# Mutations in a minibinder designed against the tautomerase PptA

The starting design is a 75-residue minibinder that lies against its target, the gammaproteobacterial tautomerase PptA, with one strand and one helix. The structures and binding outcomes described here are all computed predictions, with no experimental affinity measurements behind them.

Target sequence: MPHVKIQHFPQVLSQSAKNTLAEEITRVITQALQCDAGVVSIAIEQVSADDWQTQVYRPEIENKKDSLIKVPNY

Starting design: SNELVVIRIDMDDGRTAIARVRRDSRDTLRIDLRLRDNRTGRVRTRTVIAPLSPSMTLVDIILTALRALIAFILS

The two are predicted to dock like this:
């Protein structure tokens, strides 16, 4: 059950851009990993420049914060 | 730094895949790929240089990196 998390440098993403990402990422993952689209979850987070070094690419943080929210199916 | 995006994929088989994307030059992206098997601690890495054009949006960059990461997972 793939969980995808995307962290990006500060740039505003429109809802349309987020919808495009959800659709295209799901397609690529389901085709490549041969799993059902319903088991794919995708989260996207804009990270401030100040927080980049402390928050990005921190495996020890990934599952200890129950605040991670699965992106709804849109 | 020139870092733009980090993508992480957590898989049910106990692997974690990460792509770190940065601008390499005016015309290129550097994508550093890492795949860790959390059960054994084994890590594979690879670097991919991809074209960057003025027309590419953040969405395009994310998708480029995702495709590279998926190809790495499957290799």
């Amino acid at each position: 059950m793939p969980h995808v998390k995307i962290q990006h440098f500060p740039q505003v993403l429109s809802q349309s851009a987020k919808n495009t990402l959800a659709e295209e990422i799901t397609r690529v993952i389901t085709q490549a990993l041969q799993c059902d689209a319903g088991v794919v979850s995708i989260a996207i987070e804009q990270v401030s420049a100040d927080d980049w070094q402390t928050q990005v690419y921190r495996p020890e943080i990934e599952n200890k914060k129950d605040s991670l929210i699965k992106v709804p199916n849109y | 730094s020139n870092e733009l995006v980090v993508i992480r994929i957590d898989m049910d088989d106990g692997r974690t895949a990460i792509a770190r994307v940065r601008r390499d030059s005016r015309d290129t992206l550097r994508i550093d790929l890492r795949l860790r098997d959390n059960r054994t601690g084994r890590v594979r890495t690879r670097t991919v240089i991809a074209p960057l054009s003025p027309s590419m949006t953040l969405v395009d960059i994310i998708l480029t990196a995702l495709r590279a990461l998926i190809a790495f997972i499957l290799s």

The binder's first strand pairs with the target's, with backbone hydrogen bonds from binder L4, V6, R8 and D10 to target F9, Q7, K5 and H3, respectively. Alongside it, the binder's helix presents L58, V59, I62, L63, L66 and L74 to a largely hydrophobic surface that includes target I6, L13, L21, I25, V28 and A32. Binder E3 and V6 rest on target W52. All mutations are in the binder, and each mutant is compared with the parent sequence, the best design up to that point.

1. I18V is predicted to leave binding essentially unchanged. On the binder's second strand, valine reaches target Y57 as isoleucine does, so the extra carbon seems dispensable. A salt bridge from binder R8 to target E62 disappears at no evident cost. The parent sequence is kept.

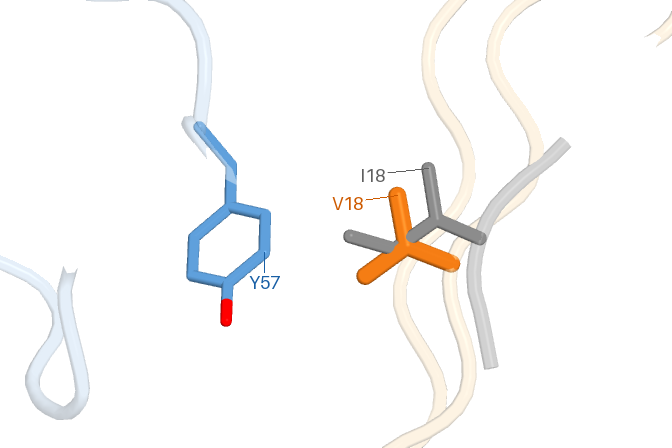
Close-up of I18V beside target Y57, with the old side chain in gray, the new one in orange and target residues in blue. In every panel, a dashed line is a polar contact in that particular model; the description keeps to bonds found in a majority of the models.

2. The mutant with I7F, L58N and L74Y is predicted to bind far worse and is discarded. It cannot be placed on the target with confidence. In the parent, binder I7 touches target I6, L58 lies against target H8, Q11 and L13, and L74 meets target A32. Crowding on the strand or lost hydrophobic contact on the helix could be responsible, but the effects cannot be separated.

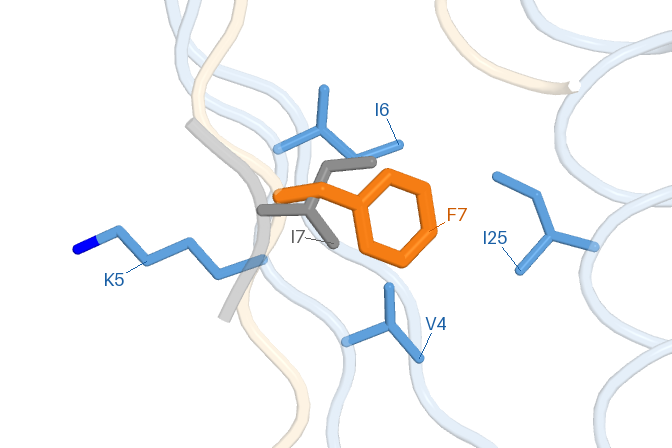
I7F with target V4, K5, I6 and I25.

3. Together, L58I, I62N and I70V are predicted to diminish binding greatly, and they are dropped. No reliable pose emerges. Binder I62 normally sits against target I6 and L21, where a polar amide would probably lack hydrogen-bond partners. The altered branching at 58 may also contribute, as may shortening I70, which only grazes target V28, I29 and A32.

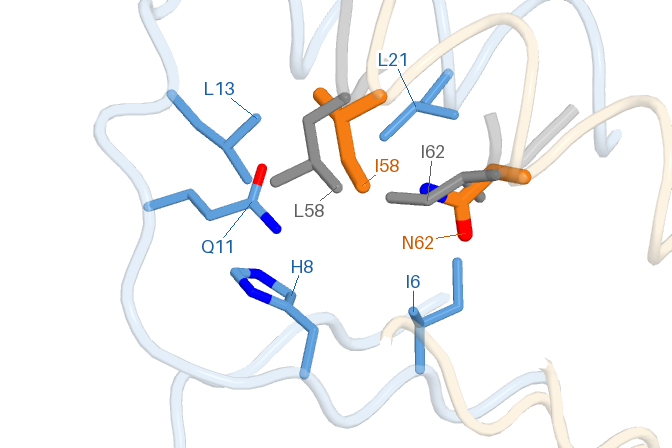
L58I and I62N with target I6, H8, Q11, L13 and L21.

4. L58F with L74Y is predicted to bind about as well as the parent sequence, which stays. Binder F58 retains leucine's contacts with target H8, Q11 and L13. Y74 hydrogen-bonds to the backbone of target A32 and extends to L33, while binder L63 loses target L21. Both helix positions appear to have room for a ring, although the pair brings no net benefit.

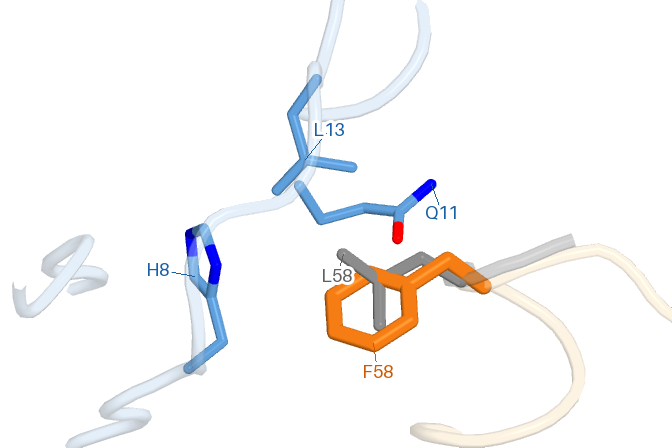
L58F with target H8, Q11 and L13.

5. D37N and L66F are predicted to boost binding, and this mutant becomes the parent sequence. On the binder's helix, F66 keeps target I25 and V28 and adds I29, while binder R67 gains a salt bridge to target E24. Position 37, on the third strand, makes no lasting target contact before or after. Fuller coverage of the hydrophobic patch is the likelier explanation, though removing the charge at 37 may help.

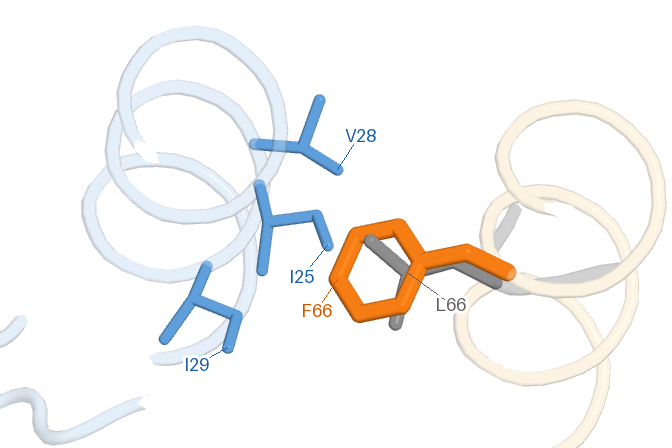
L66F with target I25, V28 and I29.

6. With D10P and L74Q, predicted binding hardly changes, and neither is retained. Proline has no backbone NH, and binder position 10 trades its strand hydrogen bond to target H3 for packing against that residue. Q74 still touches target A32, and binder R8 gains a hydrogen bond to target Q7. This end of the strand pairing seems forgiving.

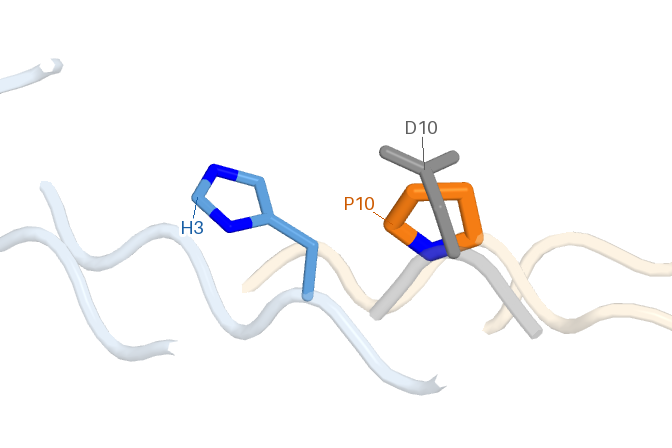
D10P with target H3.

7. The combination of L4Q, F66Y and L74I is predicted to bind much like the parent sequence and does not replace it. Binder Q4 keeps the backbone bond to target F9, and I74 stays on target A32. Y66 still covers target I25 and V28, and its hydroxyl bonds to the backbone at I25 and I29, which may offset the cost of burying a polar group.

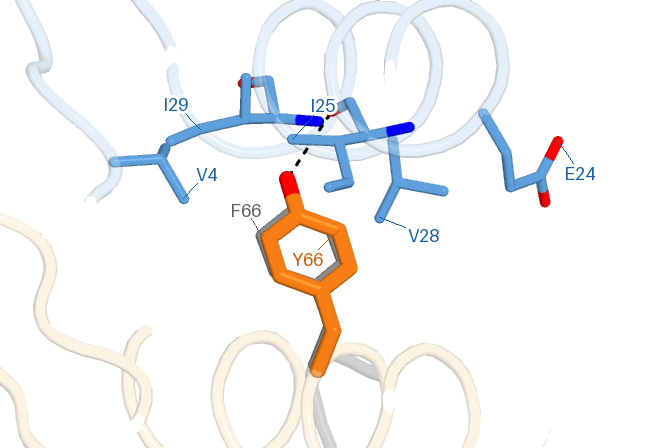
F66Y with target V4, E24, I25, V28 and I29.

8. F66L and I70W are predicted to diminish binding sharply and are rejected. The mutant has no dependable pose. Leucine at 66 is compatible with the starting complex, so suspicion falls on tryptophan at binder position 70, where isoleucine lies against target V28. The bulky indole may not fit between the two helices.

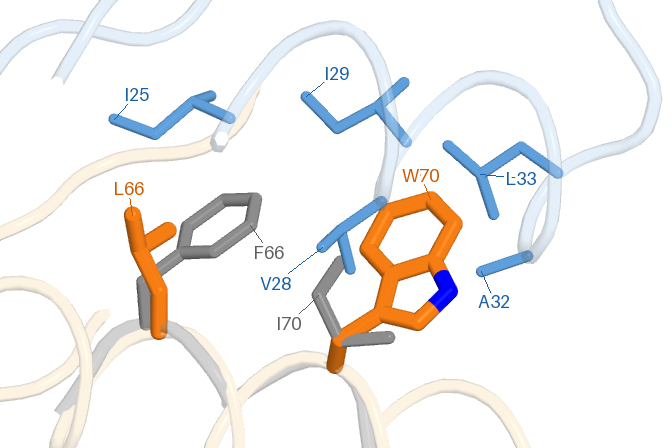
F66L and I70W, laid onto the parent's pose, with target I25, V28, I29, A32 and L33.

9. A mutant carrying S1N, E3D and L58S is predicted to bind worse, so the parent sequence stands. Binder D3 preserves the hydrogen bond and packing with target W52, and N1 merely brushes target W52 and Q53. The clearest loss is at 58, where serine loses target H8 and scarcely reaches Q11 and L13. A small polar residue probably leaves this site underfilled.

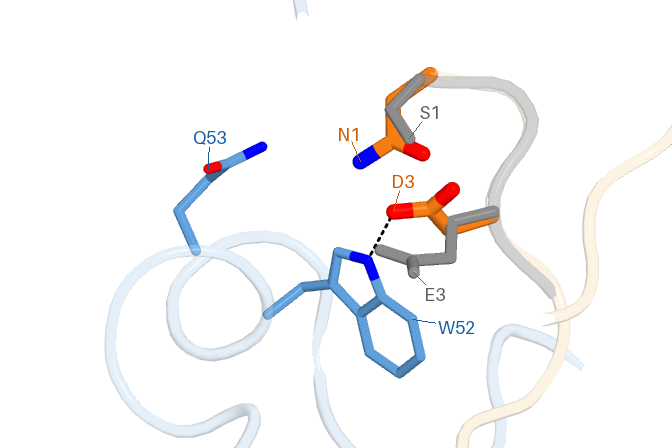
E3D and S1N with target W52 and Q53, with the old binder laid onto the new pose.

10. V6L with F66L is predicted to diminish binding and is set aside. Binder L6 keeps its backbone bond to target Q7 and packs against Q7, W52 and V56. However, L66 gives up target I29, and the bridge from binder R67 to target E24 is lost. This undoes the contacts gained in mutant 5 and supports a role for the ring, although leucine may also suit the strand less than valine.

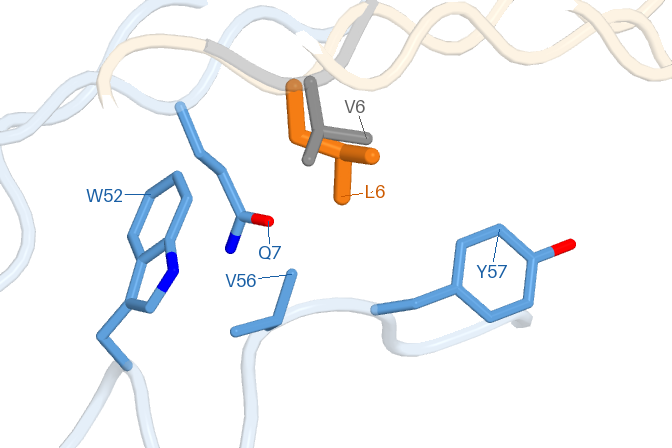
V6L with target Q7, W52, V56 and Y57.

11. L4F alone is predicted to make little difference to binding and is not carried forward. The ring adds packing against target F9 while the backbone bond persists. Binder E3 loses its hydrogen bond to target W52, and binder I9 loses target V4, so the gain and losses may cancel.

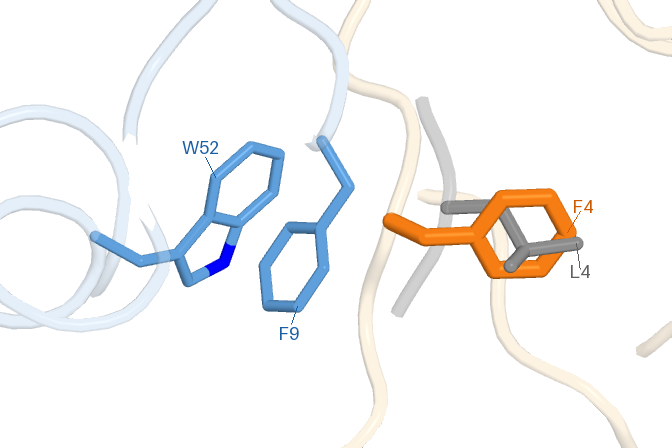
L4F with target F9 and W52.

12. L58F by itself is predicted to boost binding, giving a new parent sequence. Phenylalanine touches the same target residues as leucine, H8, Q11 and L13, and binder V5 now reaches target H8. The larger side chain plausibly fills the site more fully. Mutant 4 shows no such benefit, but it also carries L74Y and lacks D37N and L66F.

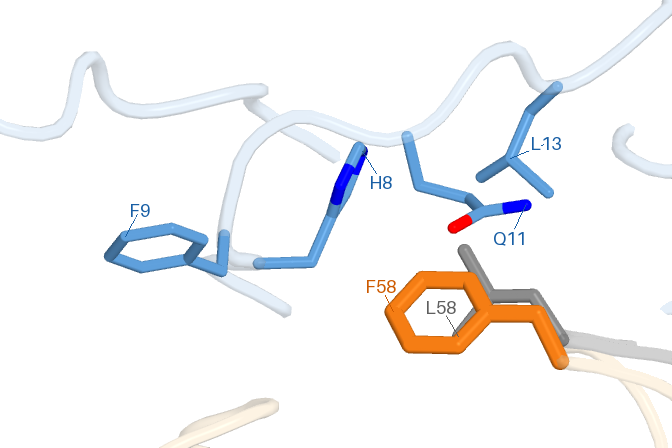
L58F with target H8, F9, Q11 and L13.

13. The mutant combining F58L, L63F and F72L is predicted to bind better and takes over as the parent sequence. Binder F63 adds target T20 to its contacts with L21 and E24. The restored L58 touches target F9 as well as H8, Q11 and L13, while position 72 stays off the interface. Binder R8 also forms a salt bridge with target E60. Broader coverage by F63 is a plausible cause, but no mutation is isolated.

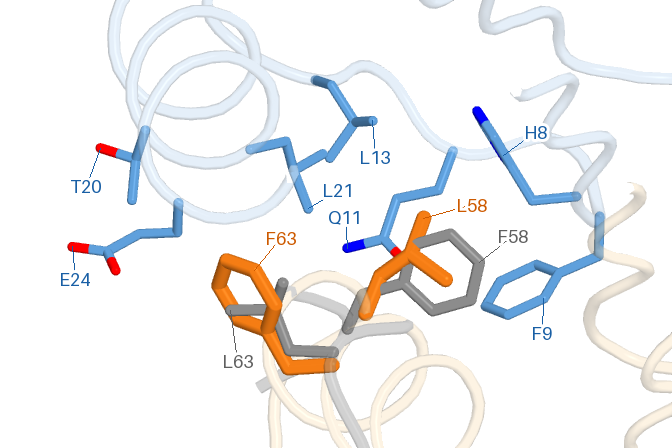
F58L and L63F with target H8, F9, Q11, L13, T20, L21 and E24.

14. I62Y is predicted to bind far worse and is abandoned. This single change leaves no credible pose. Binder I62 fits against target I6 and L21, where the target's strand and helix meet, and tyrosine is probably too large or too polar for that space. Mutant 3, with asparagine here, is consistent with a need for a compact hydrophobic residue.

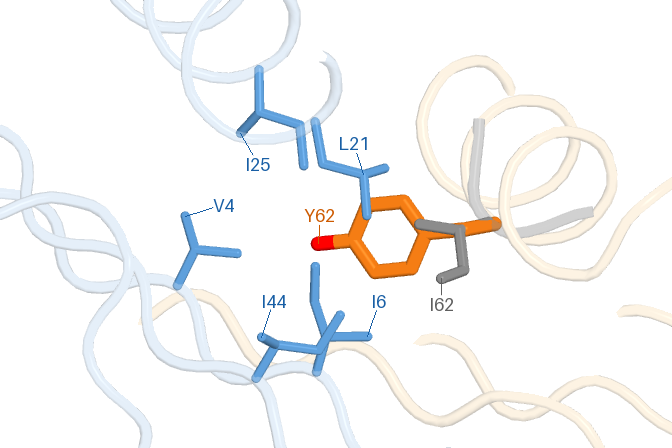
I62Y, laid onto the parent's pose, with target V4, I6, L21, I25 and I44.

15. M11F and F66L together are predicted to diminish binding severely, leaving the parent sequence in place. At the end of the binder's first strand, F11 keeps target L33 and adds P2. L66 again loses target I29, while binder V59 and F63 lose target L21 and T20, respectively. The drop exceeds that of mutant 10, perhaps because the ring at 11 also disturbs the helix's seating.

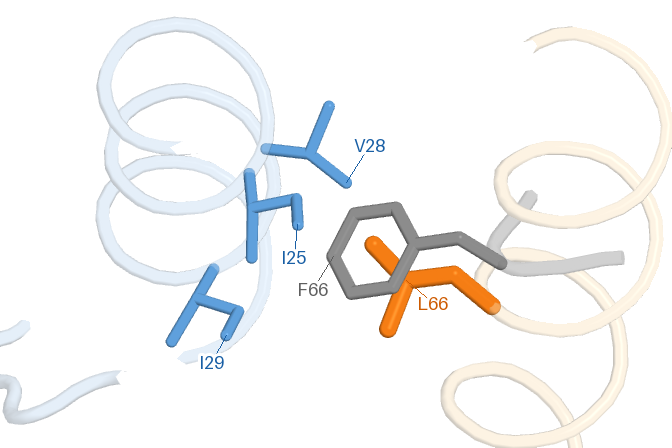
F66L with target I25, V28 and I29.

16. R20K, V59I and F66M yield a mutant that is predicted to bind worse and is passed over. On the binder's second strand, lysine loses arginine's packing on target Y57, while I59 maintains contact with target L21. M66 holds only target I25, losing V28 and I29. A flexible chain seems a poor substitute for the ring, though the lost Y57 contact may share the blame.

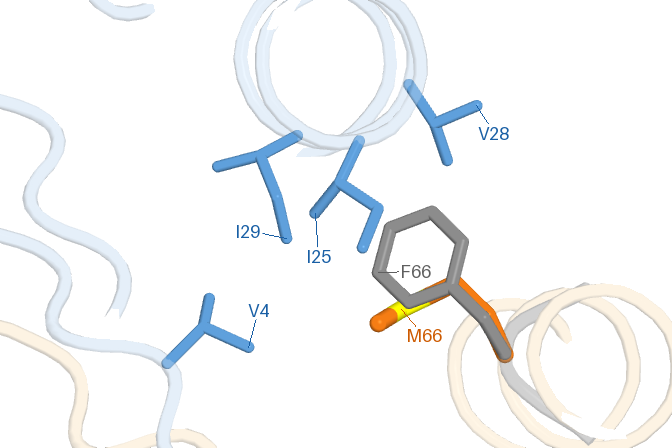
F66M with target V4, I25, V28 and I29.

17. L4Y with I9S is predicted to bind much worse and goes no further. Binder Y4 keeps both the backbone bond and the packing with target F9. S9 only skims target P2, H3 and V4, whereas isoleucine sits firmly on V4, and binder M11 loses target L33. Since other substitutions at 4 are tolerated, the loss of hydrophobic bulk at 9 is the likelier cause.

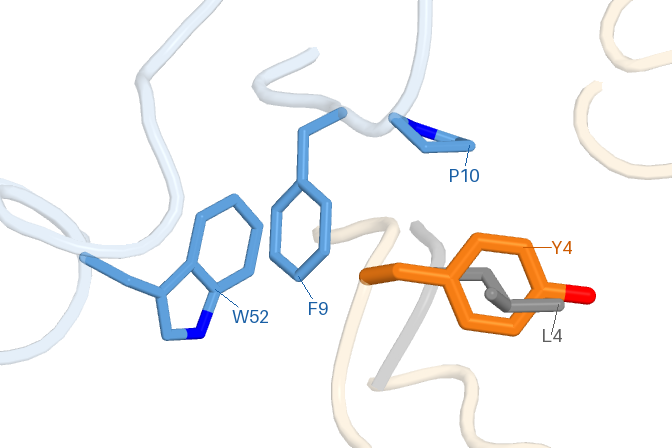
L4Y with target F9, P10 and W52.

18. I73M is predicted to have no appreciable effect on binding, and the parent sequence is retained. Near the end of the binder's helix, methionine packs against target L33, which isoleucine hardly reaches. Binder I70 meanwhile loses target A32, so one peripheral contact seems to replace another.

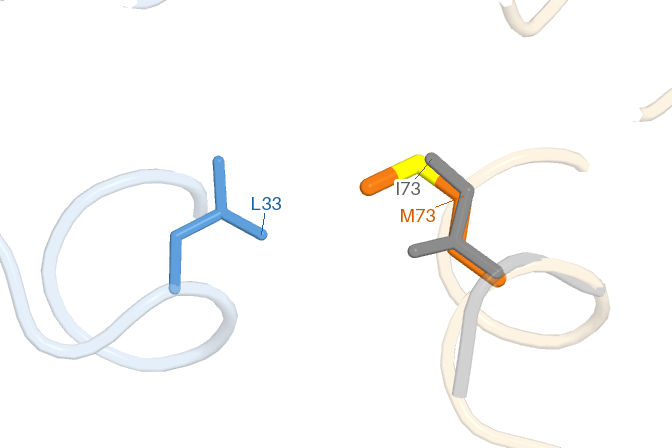
I73M with target L33.

19. L4F and L74G are predicted to diminish binding greatly and are not adopted. Binder F4 keeps its interactions with target F9, but G74 loses target A32. L4F is neutral on an earlier parent in mutant 11, which points to the glycine. It removes the side chain and may also fray the end of the helix.

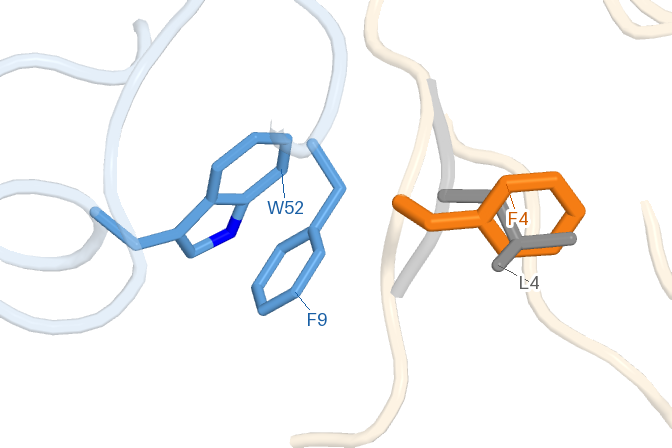
L4F with target F9 and W52.

The best design overall is mutant 13, which is predicted to bind far better than the starting design and has a confidently modelled interface. It differs from the start by D37N, L63F, L66F and F72L.

Final design: SNELVVIRIDMDDGRTAIARVRRDSRDTLRIDLRLRNNRTGRVRTRTVIAPLSPSMTLVDIIFTAFRALIALILS

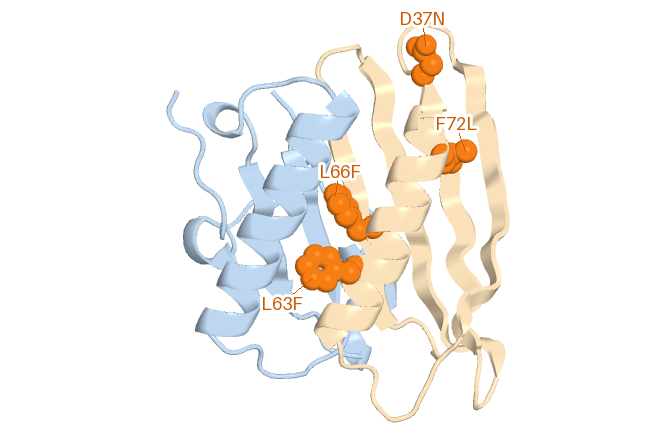
The whole final complex, with the target in pale blue, the binder in pale orange and side chains that differ from the start as orange spheres.

The predictions favor a binder that pairs a strand with target H3 to F9 and lays a hydrophobic helix beside it. On the strand, binder I7 and I9 cover target I6 and V4, while positions 4 and 10 tolerate variation. On the helix, the preferred residues are leucine or phenylalanine at 58 against target H8, Q11 and L13, isoleucine at 62 against target I6 and L21, and an aromatic ring at 66 over target I25, V28 and I29. Phenylalanine at 63 appears to suit target T20, L21 and E24, although it is introduced only in combination. Position 74 accepts varied side chains against target A32 but seems to need one.

The predictions argue most directly against tyrosine at binder position 62. With less certainty, because the changes come in groups, they disfavor small polar residues at 9, 58 and 62, large rings at 7, 11 and 70, leucine or methionine at 66, and glycine at 74. Extra contacts at the edge of the interface bring little predicted benefit, so the priority is to fill the target's hydrophobic surface without crowding it.